User: The target is a DUF4440 domain-containing protein.

Target sequence: MRKTYLAVAAALLAFGMVQPALAQNVSDTDASLDKLFGEHASYHQFFDDLRKAIGANDKHAVAAMVDYPFKTKINGKPTTVKSAAGFIVSYDKIVTVDVKDAVVQQTYPALFANWQGVMIGKGNVWFSGLVGKDKKTRIKIIGINH

Starting binder: MEDRDPELSEEELDARADEMAQILKESGDLEEIRRKGRRQHRYLVDHGDERLAERLNERMDRFFERKSAELRRRQ

Structure prediction before any mutation:
Amino acid sequence: MRKTYLAVAAALLAFGMVQPALAQNVSDTDASLDKLFGEHASYHQFFDDLRKAIGANDKHAVAAMVDYPFKTKINGKPTTVKSAAGFIVSYDKIVTVDVKDAVVQQTYPALFANWQGVMIGKGNVWFSGLVGKDKKTRIKIIGINH
Amino acid sequence: MEDRDPELSEEELDARADEMAQILKESGDLEEIRRKGRRQHRYLVDHGDERLAERLNERMDRFFERKSAELRRRQ
Repeated sequence: MRKTYLAVAAALLAFGMVQPALAQNVSDTDASLDKLFGEHASYHQFFDDLRKAIGANDKHAVAAMVDYPFKTKINGKPTTVKSAAGFIVSYDKIVTVDVKDAVVQQTYPALFANWQGVMIGKGNVWFSGLVGKDKKTRIKIIGINH
Repeated sequence: MEDRDPELSEEELDARADEMAQILKESGDLEEIRRKGRRQHRYLVDHGDERLAERLNERMDRFFERKSAELRRRQ
């Protein structure tokens, strides 16, 4: 079933894993996001933007997609990154090769989602819609796991 | 499958998950519930309570799916 972010991903891979080789399509992903979050279009756009930014190593674009304060591990040590500037300084230690590979290889039809958000890879990146005090929803990266 | 000693029975797991989910559902607005729920789920997994963590996922999935449907109907 379930460990921290990785166990959520692993448990979801055991049961909620989309079978990439078998029965995945865009409309199933759209429907899942609609059911969970009430719409899919901005999530699809965010995923496409994230994949493009990661693939290009666009540190500024990726940092702008993150929810701060951002808790992650840097060199295996729990760290809180307080700002985009801090994220950019530590980019290569946070967005490791394994994270980059997982994002670039992920397709939209193969995304998994649950009440916590949208998962890329085996839980390498999680993103979710966050409602601010102004009641606007902003989709942000809420987890990066190695 | 893991050794179940001293694991909870299925009935105990369901009862614990129901209680946790109810506390979370009463803990704030939808975003607060989601944040607190993520923290609770992470805590369970970190402490080896993976079966309980999955039972919580199931309840929270149903809760958020229902809330999403309610919001769409009100629009």

Every structure and every effect on binding here is a computed prediction, not a measurement.

The first trial makes two mutations in the binder, Glu31Phe and Met60Val. What happens?

Reply: Glu31, on the binder's second helix, rests against target Val131, and Met60, on the third, lies against target Trp115. The pair is predicted to diminish binding, so the starting design stays. The variant has no reliably placed complex, and the loss cannot be assigned to either mutation alone.

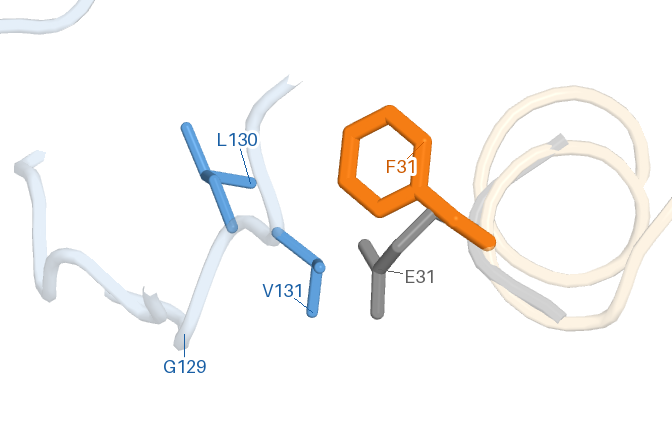
Glu31Phe with target Gly129, Leu130 and Val131, showing the old side chain in gray, the new one in orange and target residues in blue. Here and below, any dashes link polar atoms that lie close in one sampled model; some don't hold up in repeat predictions, and the text doesn't count them.

User: What about His41Glu?

Reply: His41, on the second helix, only grazes target Trp115 and Gln116. The predicted effect is strongly negative, and the mutation is dropped. No dependable binding mode emerges. Such light contacts hardly explain the loss, though a negative charge may be poorly tolerated here.

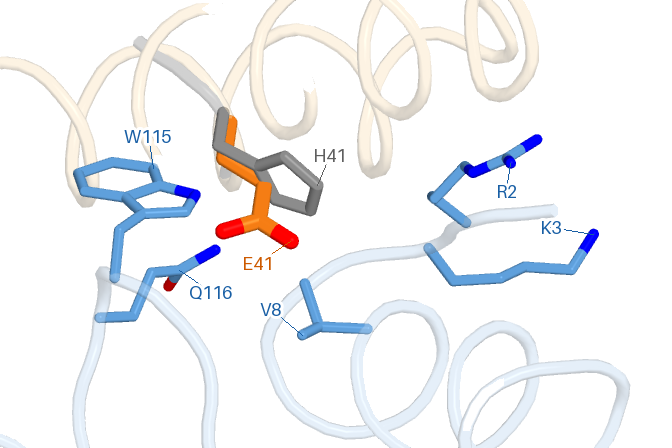
His41Glu with target residues including Trp115 and Gln116.

User: How does Leu8Phe fare?

Reply: Leu8 sits in a binder loop and has no lasting contact with the target. The mutation is predicted to improve binding, making this the best design so far. Phe8 makes no lasting contact either, while binder Arg38 stops leaning on target Trp115 and binder Glu65 eases off target Lys35. These changes do not explain the gain.

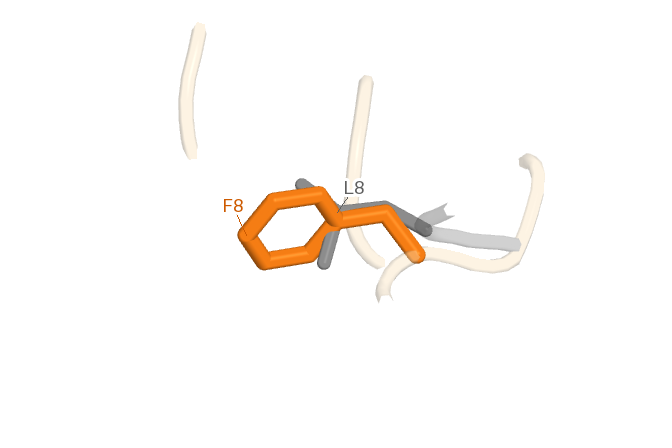
Leu8Phe, with no target residue near enough to draw.

User: With Phe8 carried forward, what does Arg38Leu do?

Reply: Arg38, on the second helix, hydrogen-bonds to the target's Gln116 backbone and Ser128, and presses against its Gln116 and Ile142. The variant is expected to be a much weaker binder and is set aside. Its position on the target is uncertain, but a leucine side chain can form neither hydrogen bond, which probably matters.

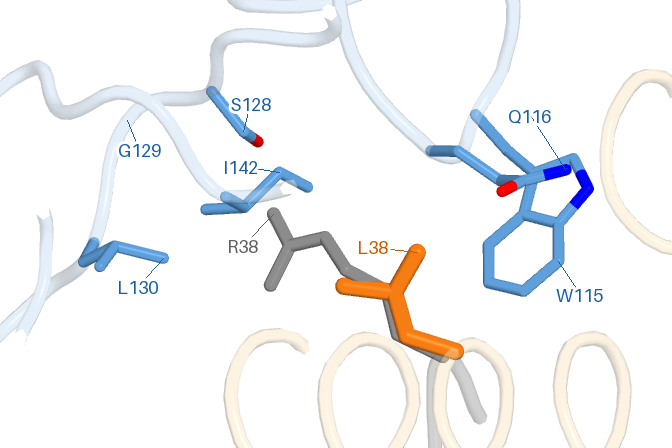
Arg38Leu with target Trp115, Gln116, Ser128 and Ile142.

User: And Arg38Asn, at the same position?

Reply: This replaces the same arginine, with its links to target Gln116, Ser128 and Ile142. It too is predicted to impair binding severely, with no clear placement, so Arg38 stays. Asparagine can donate hydrogen bonds, which suggests that polarity is not enough and that the site needs arginine's reach or charge.

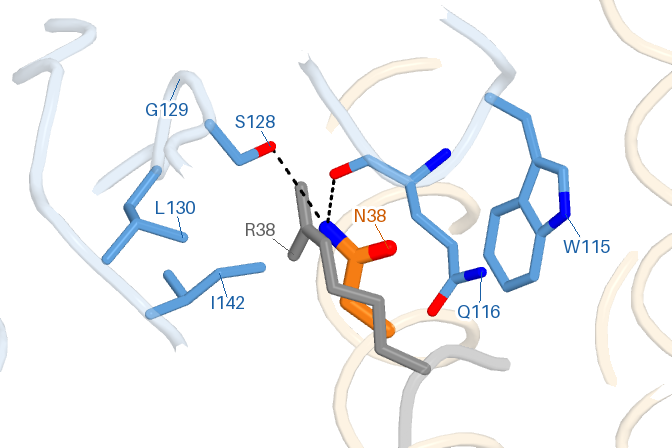
Arg38Asn with target Trp115, Gln116, Ser128 and Ile142.

User: What comes of Ser68Asp?

Reply: Ser68, on the third helix, forms a hydrogen bond with the backbone of target Lys35. The mutation is predicted to diminish binding sharply and is not kept. The modelled complex is unreliable. A plausible reason is that serine's hydroxyl can donate to a backbone carbonyl, whereas a charged aspartate would repel one.

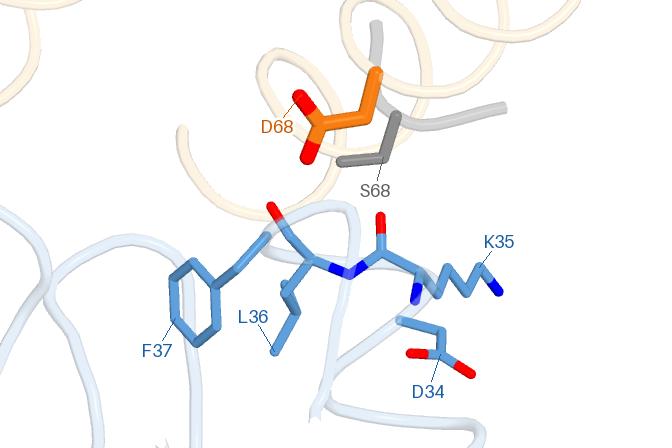
Ser68Asp with target Asp34, Lys35, Leu36 and Phe37.

User: What is predicted for Asp61Trp?

Reply: Asp61, also on the third helix, lies against target Trp115 and hydrogen-bonds to its backbone. A far weaker binder is expected, so the aspartate remains. The variant finds no convincing fit, perhaps because the bulky ring both removes a hydrogen-bond acceptor and crowds the target's own tryptophan.

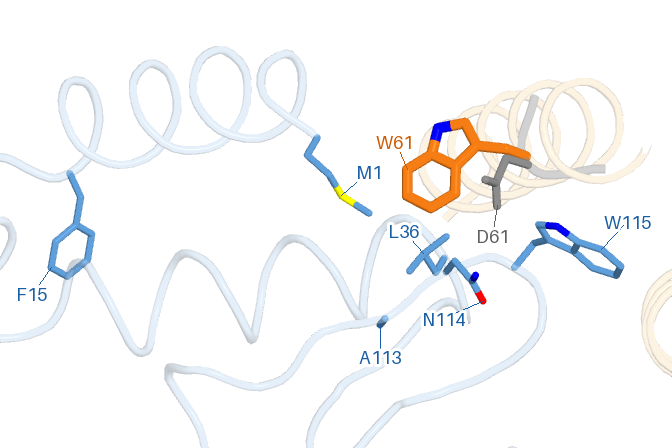
Asp61Trp with target residues including Leu36, Asn114 and Trp115.

User: How about Asn57Tyr?

Reply: From the third helix, Asn57 makes hydrogen bonds to target Trp115 and Gln116. The predicted effect is large and negative, and the mutation is discarded. The new contacts cannot be read with confidence, but tyrosine is probably too long to put its polar group where the small amide sits.

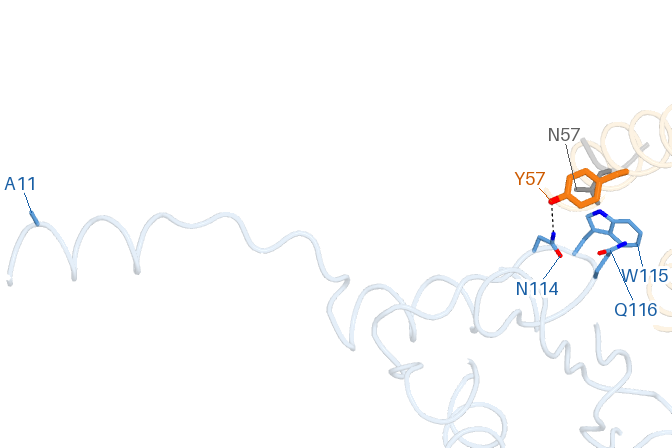
Asn57Tyr with target Asn114, Trp115 and Gln116.

User: What does Arg34Tyr do?

Reply: Arg34, on the second helix, rests on target Trp115 and hydrogen-bonds to its backbone. Tyrosine here is predicted to impair binding greatly, so the arginine is retained. No trustworthy arrangement appears. A rigid ring likely cannot match a flexible chain that both covers the tryptophan and reaches the backbone.

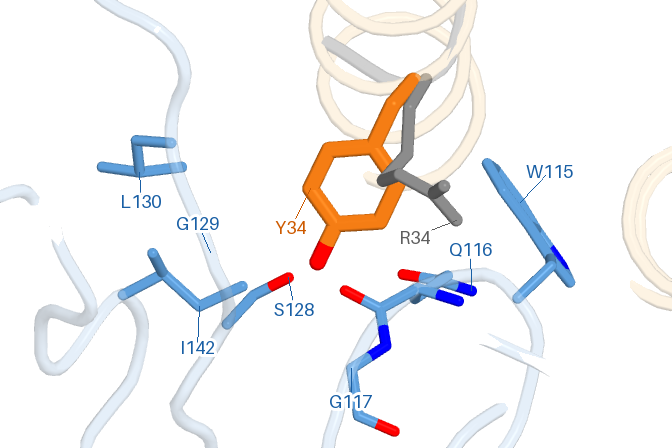
Arg34Tyr with target residues including Trp115, Gln116 and Ser128.

User: And Met60Lys?

Reply: Met60 offers a nonpolar surface to target Trp115. The variant is expected to be a much weaker binder and is dropped. Its docking is unresolved, though burying a charge beside the ring would plausibly be costly. The earlier loss with valine fits a need for methionine's length too, but that trial included a second mutation.

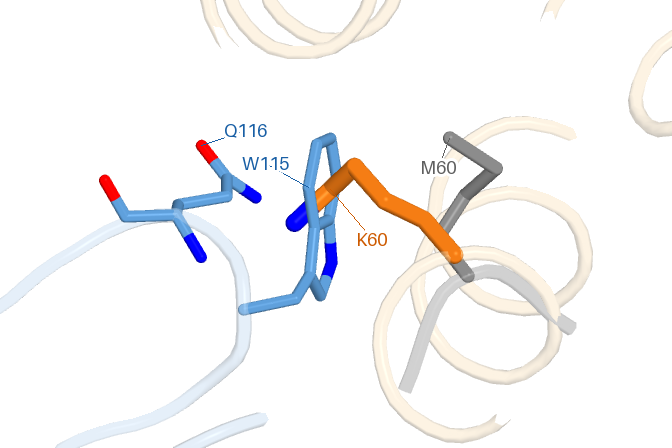
Met60Lys with target Trp115 and Gln116.

User: What happens with Val45Phe?

Reply: Val45 is on the second helix, without a consistent target contact. The predicted effect is negative, and valine stays. Phe45 does not engage the target either, yet the binder shifts. Its Arg38 and Glu65 regain contact with target Trp115 and Lys35, its Ser68 bonds to the backbone of target Phe37, and its Glu31 leaves target Val131. That last change may contribute, but the contacts give no clear explanation.

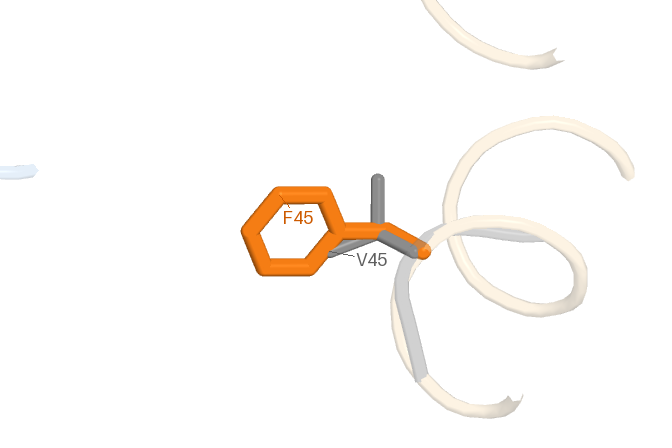
Val45Phe, with no target residue within drawing range.

User: How does Glu31Gly compare with the best design so far?

Reply: Glu31 lies against target Val131 in that design. The mutation is predicted to diminish binding and is not adopted. Gly31 only brushes the valine, and the binder moves. Its Arg38 and Glu65 pick up contact with target Trp115 and Lys35, and its Ser68 bonds to the backbone of target Gly38, but Arg38 loses its hydrogen bonds to target Gln116 and Ser128. The glutamate may help hold the second helix in position, and glycine may also loosen that helix.

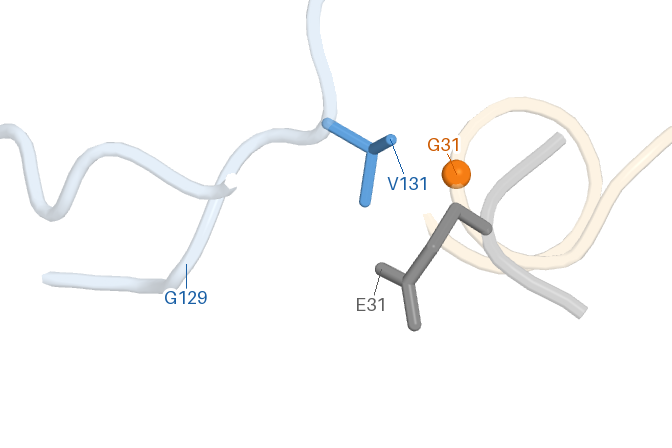
Glu31Gly with target Gly129 and Val131.

User: What about Asp49Leu?

Reply: Asp49 lies in the loop between the second and third helices and has no persistent target contact. Leucine is predicted to impair binding heavily and is rejected. The binder has no well-defined placement, and contacts do not account for this. The aspartate might support the turn that aligns the two helices.

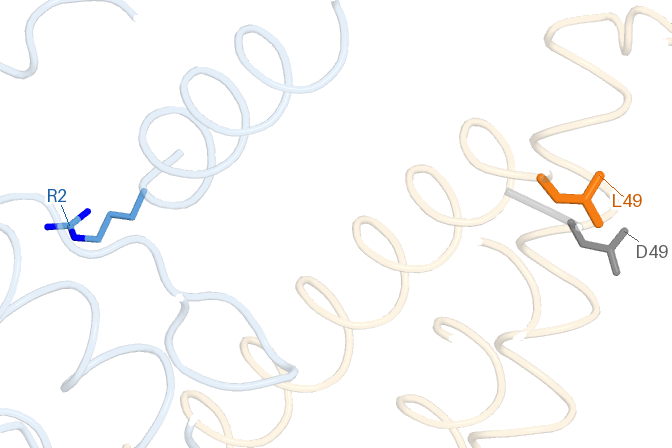
Asp49Leu with target Arg2.

User: What does Glu65Ile bring?

Reply: Glu65, on the third helix, just skims target Lys35 in the best design so far. The mutation is predicted to boost binding and is carried forward with Phe8. Ile65 nestles against target Lys35 and Leu36, probably because a nonpolar side chain suits the leucine and the lysine's carbon stem. As the binder shifts, its Glu31 gains contact with target Leu130 and its Arg38 with target Trp115, while its Ser68 switches backbone partners from target Lys35 to Gly38.

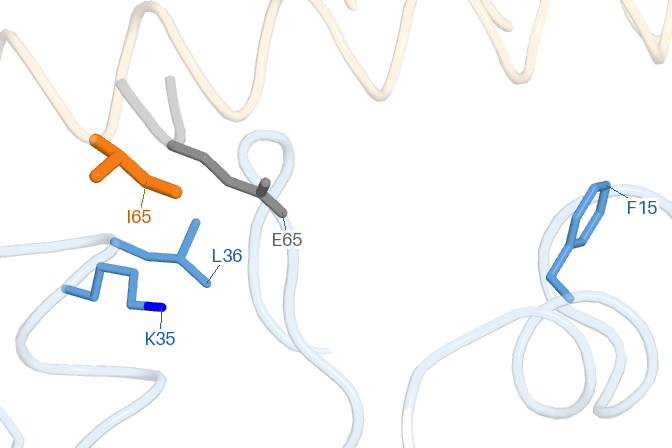
Glu65Ile with target Phe15, Lys35 and Leu36.

User: What if Arg38Tyr and His41Lys come together?

Reply: Arg38 now touches target Trp115, Gln116 and Ile142, with hydrogen bonds to the Gln116 backbone and Ser128. Binder His41 also bonds to Gln116. The predicted effect of the pair is strongly negative, and neither is kept. No credible complex forms in the prediction. Losing the arginine could be enough, given the earlier trials there, but the lysine's share is unknown.

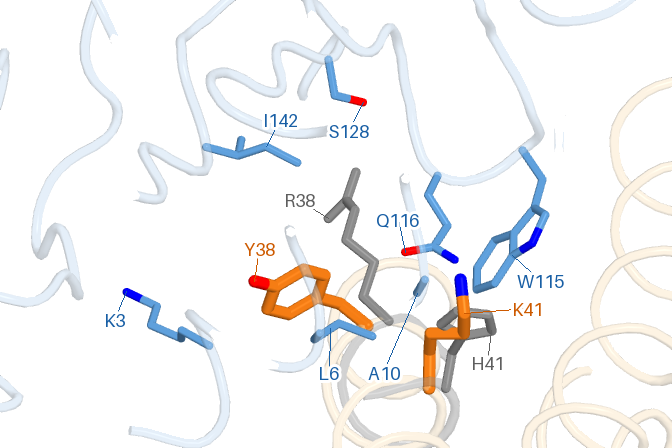
Arg38Tyr and His41Lys with target residues including Trp115, Gln116, Ser128 and Ile142.

User: And Asn57Asp together with Ser68Thr?

Reply: Asn57 hydrogen-bonds to target Trp115 and Gln116, and Ser68 to the backbone of target Gly38. This variant is expected to be a much stronger binder and becomes the best design so far. Asp57 keeps both hydrogen bonds, while Thr68 bonds to the backbone of target Leu36 and sits against Leu36 and Phe37. The binder shifts, losing the bonds from its His41 to target Gln116 and from its Arg72 to the backbone of target Asp34.

Threonine retains the hydroxyl that Ser68Asp removes and adds a methyl group that may suit this nonpolar patch. Aspartate at 57 retains asparagine's size and may accept hydrogen bonds more strongly. Neither mutation is tried alone, so the credit cannot be divided.

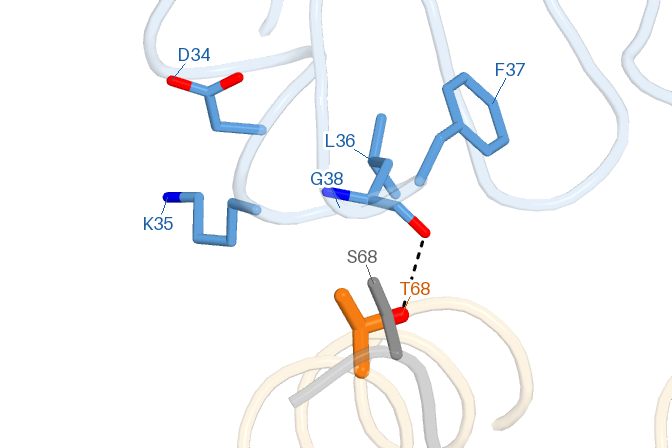
Ser68Thr with target residues including Leu36, Phe37 and Gly38.

User: What follows from Arg42Lys?

Reply: Arg42, on the second helix, makes only glancing contact with target Asn145. Predicted binding is essentially unchanged, and the best design so far stands. Lys42 has no regular target partner, which suggests that the contact matters little, at least while the positive charge is preserved.

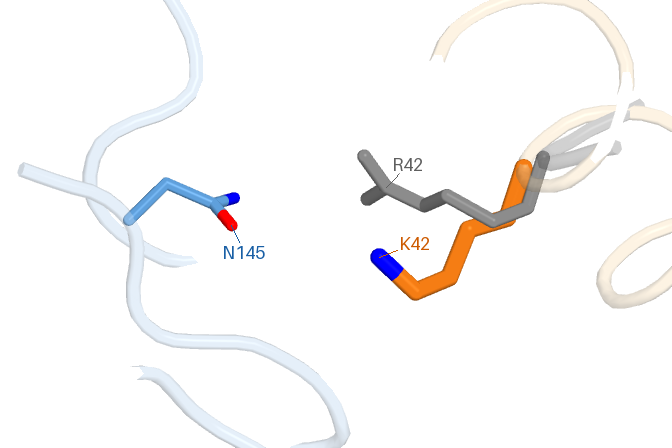
Arg42Lys with target Asn145.

User: How do Glu31Gln and Asp61Thr fare together?

Reply: Glu31 rests on target Leu130 and Val131. Asp61 contacts target Asn114 and Trp115 and bonds to the latter's backbone. The pair is predicted to diminish binding greatly and is dropped. Gln31 still touches target Val131 and bonds to its backbone, but Thr61 only grazes target Leu36, Asn114 and Trp115. Binder Arg38 loses both its hydrogen bonds, and binder Thr68 trades contact with target Phe37 for Lys35. A disrupted polar network around target Trp115 and Gln116 is the likely cause, though neither mutation is isolated.

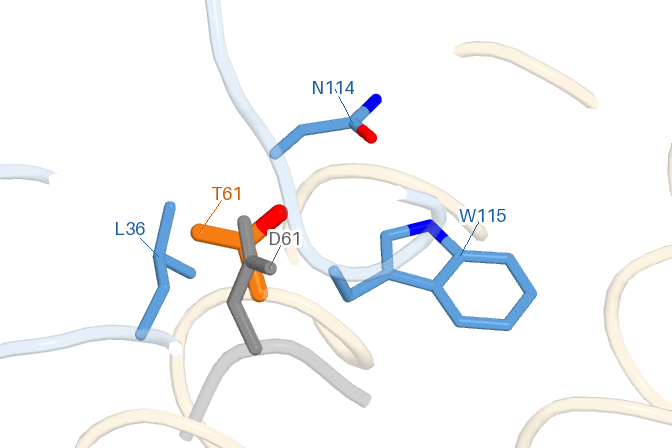
Asp61Thr with target Leu36, Asn114 and Trp115.

User: Which design is best overall, and what does this target want from a binder?

Reply: The best design carries Leu8Phe, Asn57Asp, Glu65Ile and Ser68Thr. It is expected to be a much stronger binder than the starting design, and its interface is predicted with confidence.

Final binder: MEDRDPEFSEEELDARADEMAQILKESGDLEEIRRKGRRQHRYLVDHGDERLAERLDERMDRFFIRKTAELRRRQ

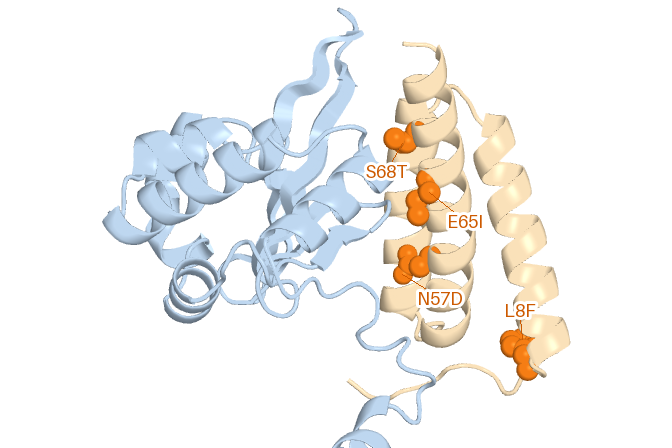
The whole final complex, with the target in pale blue, the binder in pale orange and side chains that differ from the start as orange spheres.

The predictions favor two helices that surround target Trp115 with both nonpolar contact and hydrogen bonds. Binder Met60 and Phe64 lie against that residue, binder Arg34 and Asp61 bond to its backbone, and a short polar side chain at 57, here aspartate, bonds to it and to target Gln116. Position 38 favors arginine, which reaches target Gln116, Ser128 and Ile142.

Around this center, the target's Lys35, Leu36 and Phe37 favor a nonpolar side chain at binder position 65 and a small hydroxyl-bearing one at 68. Glutamate at binder position 31 covers target Leu130 and Val131. Phenylalanine is favored at binder position 8, for no reason visible in the contacts.

The predictions argue against replacing either of those arginines, putting large rings at 57 or 61, placing lysine at 60 or glycine at 31, and adding negative charge at 41 or 68. They also favor keeping binder Val45 and Asp49, so a position without a target contact is not necessarily free to change.